Point mutations in a nanobody directed at the cupin protein WbuC

The starting design was a nanobody modelled against a WbuC cupin-fold metalloprotein from Sphingomonadaceae. It lay across a helix near the target's C-terminus, with CDR3 reaching a neighbouring strand. All structures and mutational effects described here came from computation, and none was tested experimentally. Residues are numbered sequentially along each chain, without an antibody numbering scheme.

Target sequence: MEAIDRTFLETLGRQAAASPRRRQHFNLHTSYADPCQRLVNYLWHDSYIRPHRHSADPKPETLIALQGQMGCIDFDGNGNVVSVVRFGAGSDCAAIIVEPGEWHTVVALTEAAALLEVKAGPFDPSAAKEPALWAAEEGSDAANVYLARLQALFG

Starting nanobody: EVQLAESGGGLVEPGGSLRLSCAASGRTSGILFIGWGRQAPGKQRELVATILRDGRIVYVDSVKGRFTISRDNAKNTVYLQMNSLKPEDTAVYYCNAESLIGSRASTLSWGQGTQVTVSS

A model of the two together, with the target as the first chain:
Amino acid sequence: MEAIDRTFLETLGRQAAASPRRRQHFNLHTSYADPCQRLVNYLWHDSYIRPHRHSADPKPETLIALQGQMGCIDFDGNGNVVSVVRFGAGSDCAAIIVEPGEWHTVVALTEAAALLEVKAGPFDPSAAKEPALWAAEEGSDAANVYLARLQALFG
Amino acid sequence: EVQLAESGGGLVEPGGSLRLSCAASGRTSGILFIGWGRQAPGKQRELVATILRDGRIVYVDSVKGRFTISRDNAKNTVYLQMNSLKPEDTAVYYCNAESLIGSRASTLSWGQGTQVTVSS
């Protein structure tokens, strides 16, 4: 038995703090061939995940809050917000399901947050995420402004 | 739907100043945030400054201390005061607004843009 305990999350949080992207994942599966792909993702409040979709390998993704509070945002193809859902600590929602092919992102609403992502395997590394061209690039000057606007949707 | 009309662009020398205006009309009561973006030649349109519904103001680092965004609620107008202008500020400047549609959705609107050129 292996536990995803507070020490595990604290270690991942330190790695996330040192990352330029201000987030860090840890794969719980041992290979791309595993029929159950699972990862833990730890993100700080200033971590910006560019809106994206998974059009080449469309599978539902289940995102389960482990620590803190987050918001999930769905968009149409022009960048209009279709739906927002708050999940995790302090909300009435423990988990969300992102439908195949939806433009989406997740933002932290607390200083830090962690989630468990589950999706069907096998993982195809050639099925790259499709980034939303209407959204600021990660690491760009505009990313912090855009992230603040996304977080304000929950406001 | 929200309509946005920009004005105030022009040609200015390095170190100079310009003040841009954005008049909002239509369904303005649902605006979540309003602000400015810009598109330099050969580059993607990027956000510059925004006023959130709660009054918080956020700027990109490259304009902090030089640009000031403000609004006149009575006129539904947002301003961008641009001081200490540099050649790299040359771009088409666009007003933008995000407005509620229903309880969980919103629509992003952009104006037509106003040209700012900083050159000697």

Nanobody residues Phe33, Leu47, Thr50 and Leu52 surrounded target Arg149, to which nanobody Asn96 was hydrogen-bonded. Further along the helix, the nanobody's Leu47, Thr50, Val58 and Val60 covered target Val145, while its Ser62 and the backbone of its Asp61 hydrogen-bonded to target Asp141. In CDR3, Ala105, Ser106 and Leu108 met target Val82, Val81 and Asn80, respectively. Each variant was made from the incumbent, the best design up to that point, and compared with it.

Asn96Tyr, in CDR3, ranked worse than the starting design. Asparagine had hydrogen-bonded to target Arg149, whereas the variant had no reliable binding pose. The aromatic ring may have been too large for the space beside the arginine.

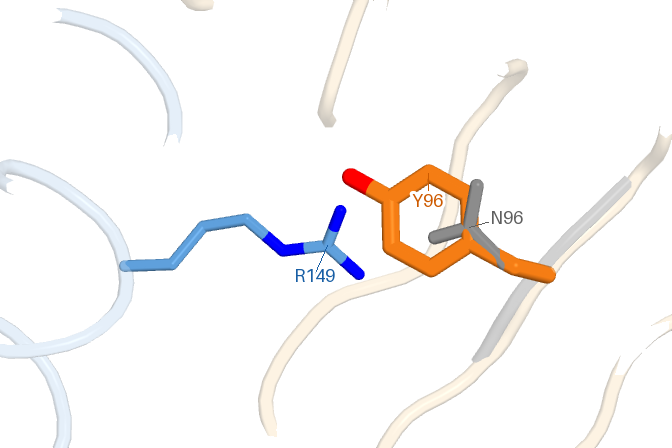
Asn96Tyr overlaid on the incumbent's pose, with the old side chain in gray, the new one in orange and target Arg149 in blue. Dashes in these pictures mark polar contacts in a single prediction; the text follows the consensus of the predictions, so the two can differ.

Phe33Pro, in CDR1, was predicted to be damaging. The phenyl ring had rested against target Arg149 and Leu153, and without it the nanobody's placement became uncertain. Proline offers less surface and might also have distorted the backbone.

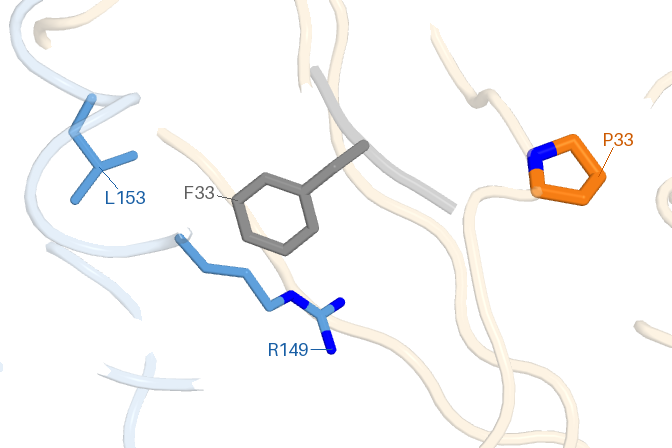
Phe33Pro overlaid on the incumbent's pose, with target Arg149 and Leu153.

Ser106Gln, in CDR3, decreased the predicted affinity. Serine had formed a main-chain hydrogen bond with the backbone of target Val81. Glutamine could in principle do the same, but no dependable complex emerged, suggesting that the side chain also mattered.

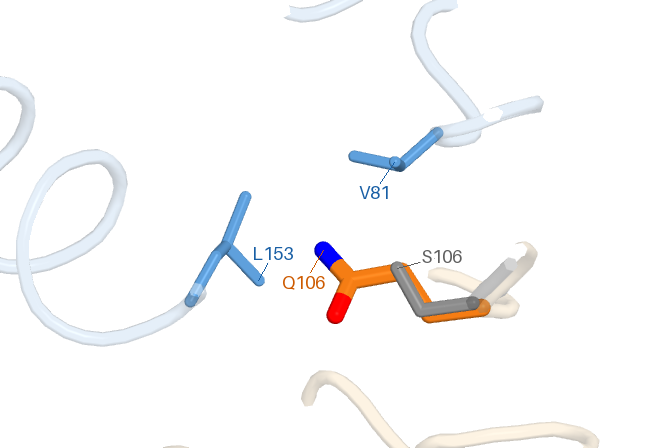
Ser106Gln with target Val81 and Leu153.

The Phe33His variant was predicted to bind worse, and its orientation was unresolved. Histidine retained a flat ring, but a smaller, more polar one, probably less suited to target Leu153 and the aliphatic stem of Arg149.

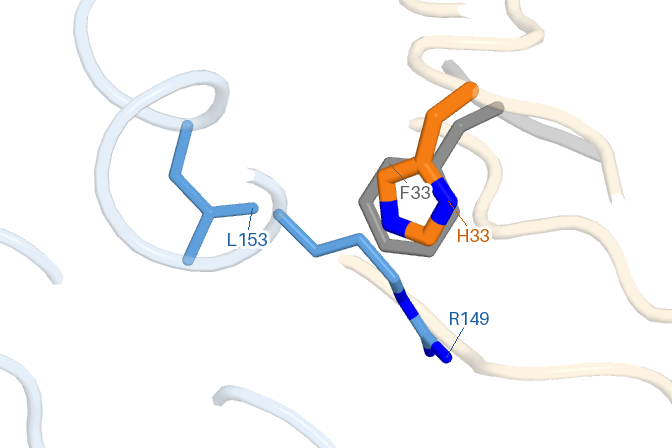
Phe33His beside target Arg149 and Leu153.

Phe33Leu also ranked worse and yielded no trustworthy pose. Since leucine is nonpolar, hydrophobicity alone seemed insufficient to replace the broad ring that had covered target Arg149 and Leu153.

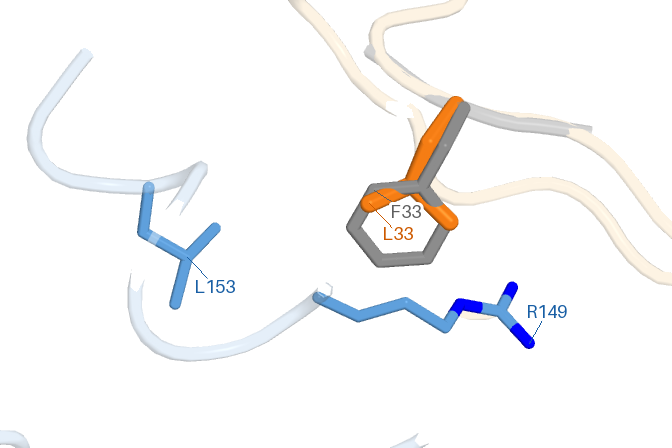
Phe33Leu superimposed on the incumbent's pose, with target Arg149 and Leu153.

Thr50Glu, in CDR2, was predicted to be damaging. Threonine had sat against target Val145 and Arg149. Glutamate might have paired with the arginine, but no convincing arrangement was found, perhaps because a long, charged side chain fitted poorly beside the valine.

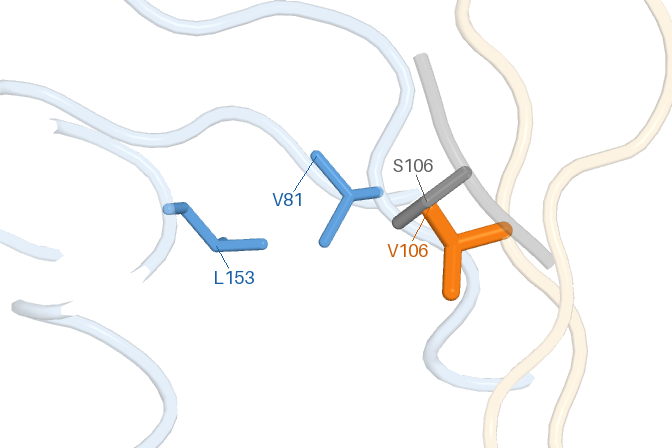
Thr50Glu with target Val145 and Arg149.

Ser106Val ranked worse. The backbone pairing with target Val81 could no longer be established, as the whole pose was uncertain. Valine generally favors strands, but here its branched, nonpolar side chain appeared a poor substitute for serine.

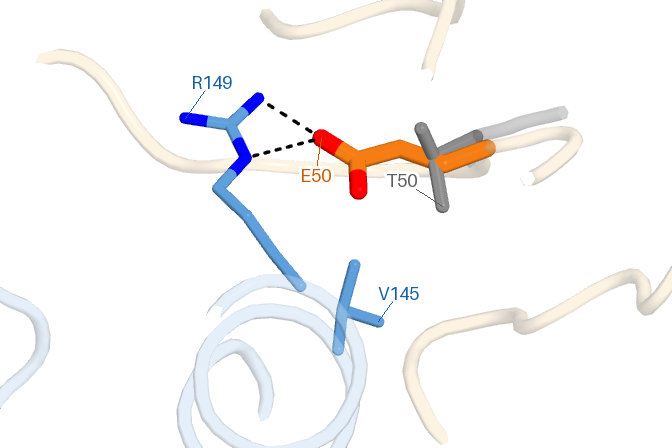
Ser106Val with target Val81 and Leu153.

Predicted affinity also fell with Ser106Met, which gave no well-defined complex in which to assess the bond to target Val81. Glutamine, valine and methionine are all larger than serine and lack its hydroxyl, so either difference could have been responsible.

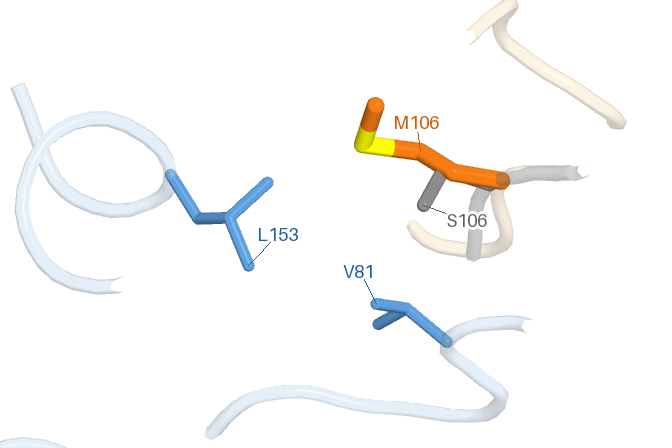
Ser106Met shown with target Val81 and Leu153.

The Asn96Trp variant was predicted to bind worse and could not be placed reliably. Tryptophan is bulky and has no side-chain oxygen to accept a hydrogen bond from target Arg149, a plausible reason for the decline.

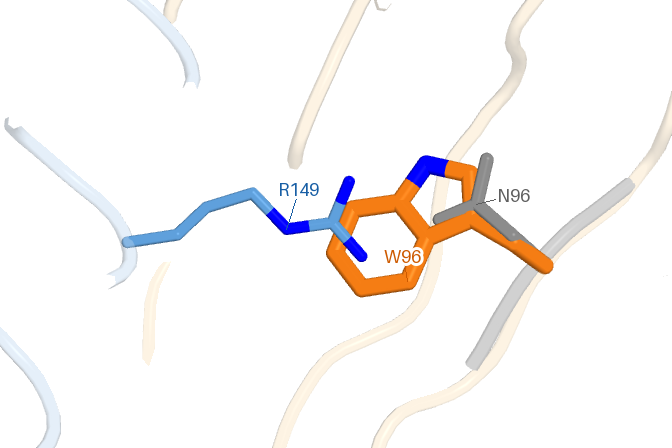
Asn96Trp overlaid on the incumbent's pose, with target Arg149.

Thr107Arg, in CDR3, was predicted to be advantageous, and this variant became the incumbent. Both side chains only grazed target Asn80, so the contacts did not explain the gain.

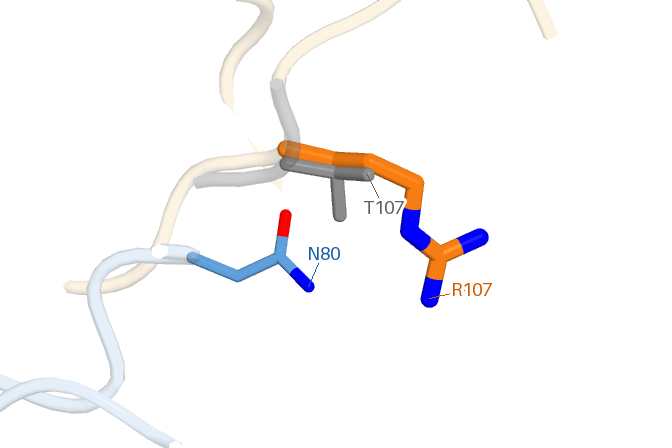
Thr107Arg near target Asn80.

Phe33Asp ranked worse than the new incumbent. Aspartate formed a salt bridge with target Arg149 but gave up the ring's packing against Arg149, Ala152 and Leu153. The charge pair apparently did not compensate for the lost nonpolar contact.

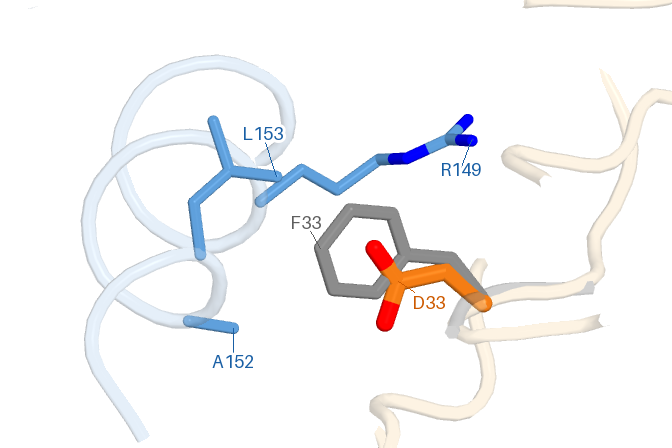
Phe33Asp with target Arg149, Ala152 and Leu153.

Leu32Arg, in CDR1, was predicted to be tolerated, ranking about level with the incumbent, and was not retained. Leucine and arginine each made only glancing contact with target Leu153, consistent with a peripheral position able to accept a charge.

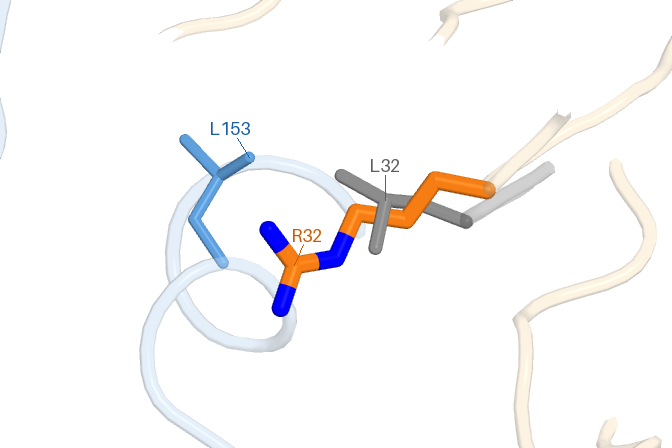
Leu32Arg near target Leu153.

Asn96Ile sharply decreased the predicted affinity and left the binding mode undefined. Isoleucine is closer to asparagine in size than the aromatic residues were, but its side chain cannot hydrogen-bond to target Arg149. Together, these substitutions suggested a need for a compact polar group.

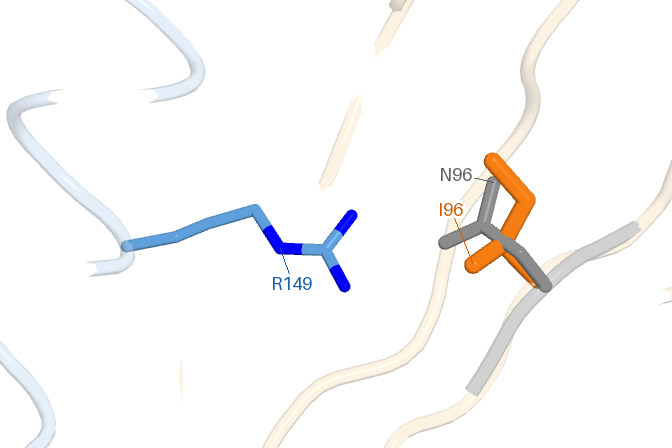
Asn96Ile superimposed on the incumbent's pose, with target Arg149.

Val58Ala, in CDR2, ranked far worse. Valine had nestled against target Val145 and Ala148, whereas the alanine variant had no credible pose. Removing the methyl branches probably left a gap over this nonpolar part of the helix.

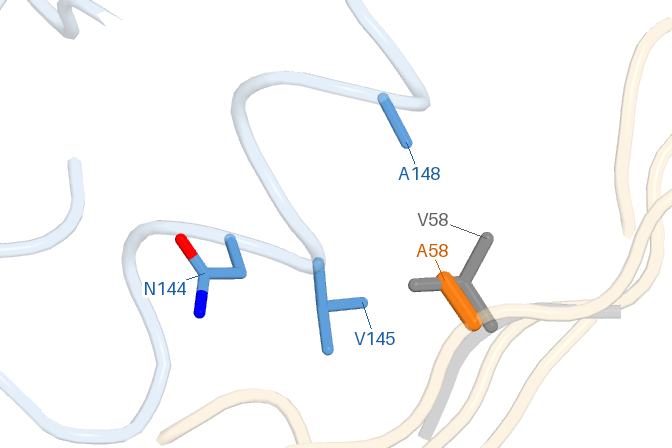
Val58Ala with target Asn144, Val145 and Ala148.

Leu52Phe, also in CDR2, greatly increased the predicted affinity and joined Thr107Arg in the incumbent. Leucine had contacted target Arg149 and Ala152, and phenylalanine extended this coverage to Ala148. The small alanines plausibly left a shallow surface on which a ring could lie. Elsewhere, nanobody Thr50 gained a hydrogen bond to target Arg149 and nanobody Glu98 came to rest on target Leu153, while the backbone of nanobody Leu108 lost its hydrogen bond to target Asn80. The benefit may therefore have reflected a wider adjustment of the interface as well.

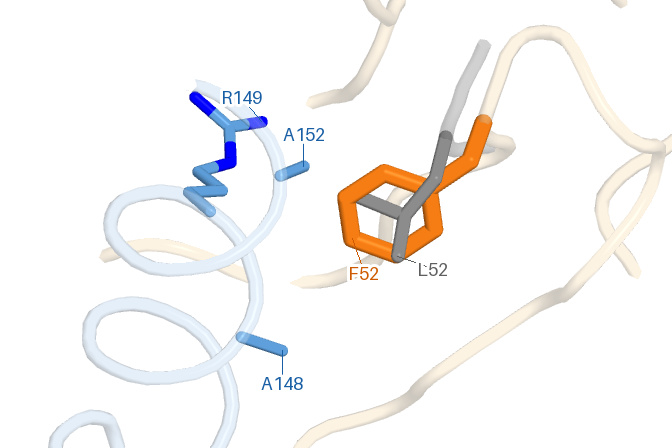
Leu52Phe with target Ala148, Arg149 and Ala152.

Leu100Ala, in CDR3, ranked better and was carried forward with Leu52Phe/Thr107Arg. Neither leucine nor alanine made persistent contact with the target. An effect on loop conformation was possible, but the contacts offered no explanation.

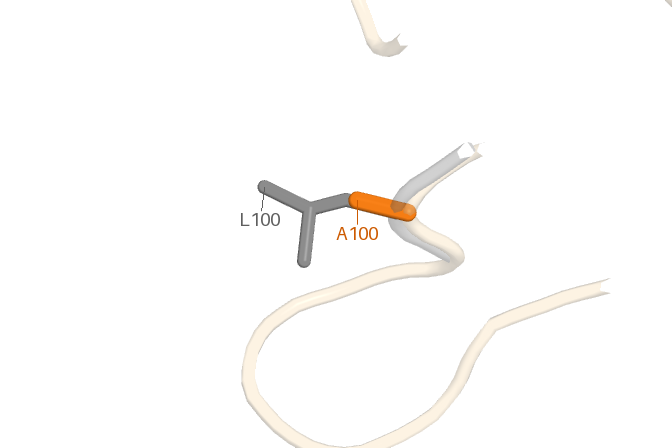
Leu100Ala, with no target residue near enough to be drawn.

Ile101Val left the predicted affinity essentially unchanged, and the incumbent stood. This CDR3 position did not consistently touch the target before or after the mutation, which probably made a small loss of bulk unimportant.

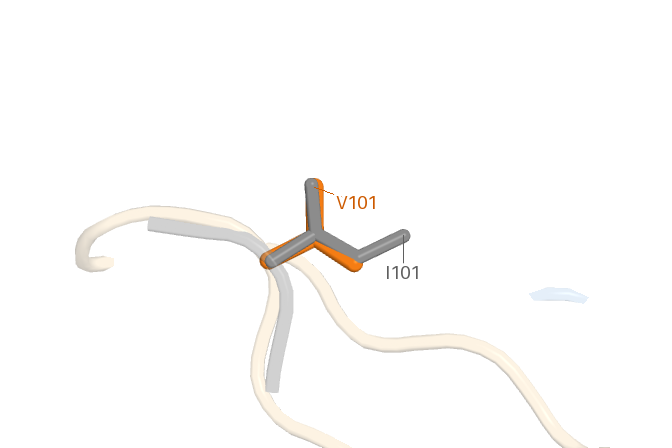
Ile101Val, with no target residue close enough to appear.

The best design overall was Leu52Phe/Leu100Ala/Thr107Arg, which ranked far better than the starting nanobody and had a confidently predicted interface.

Final nanobody: EVQLAESGGGLVEPGGSLRLSCAASGRTSGILFIGWGRQAPGKQRELVATIFRDGRIVYVDSVKGRFTISRDNAKNTVYLQMNSLKPEDTAVYYCNAESAIGSRASRLSWGQGTQVTVSS

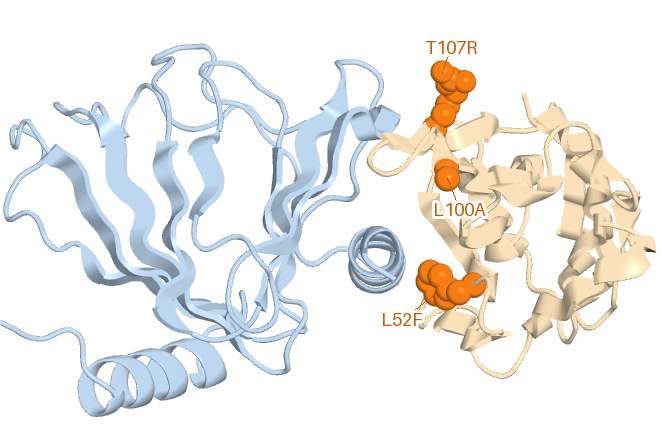
The final complex, with the target in pale blue, the nanobody in pale orange and the Leu52Phe/Leu100Ala/Thr107Arg side chains as orange spheres.

The predictions favored a binder that enclosed target Arg149 with aromatic surface and compact hydrogen-bonding groups: phenylalanine at nanobody positions 33 and 52, threonine at 50 and asparagine at 96. Around target Val145, they favored keeping the nonpolar bulk of nanobody Val58, flanked by Leu47 and Val60, with Asp61 and Ser62 bonding to target Asp141, although these framework residues were never varied. Along the target strand, serine was preferred at nanobody position 106, opposite target Val81. Nanobody Ala105 and Arg104, also untested, completed this edge in the final model, the former lying against target Val82 and the latter hydrogen-bonding to target Ser83 and the Val84 backbone. Alanine at nanobody position 100 and arginine at 107 were favored for reasons that remained unclear.

The changes the predictions disfavored were replacing the nanobody's Phe33 with smaller residues, shortening Val58, enlarging Ser106 and putting aromatic or nonpolar residues at position 96. Acidic residues at 33 or 50 were also disfavored despite the nearby positive charge, suggesting that this site was better served by close packing and neutral hydrogen-bond partners.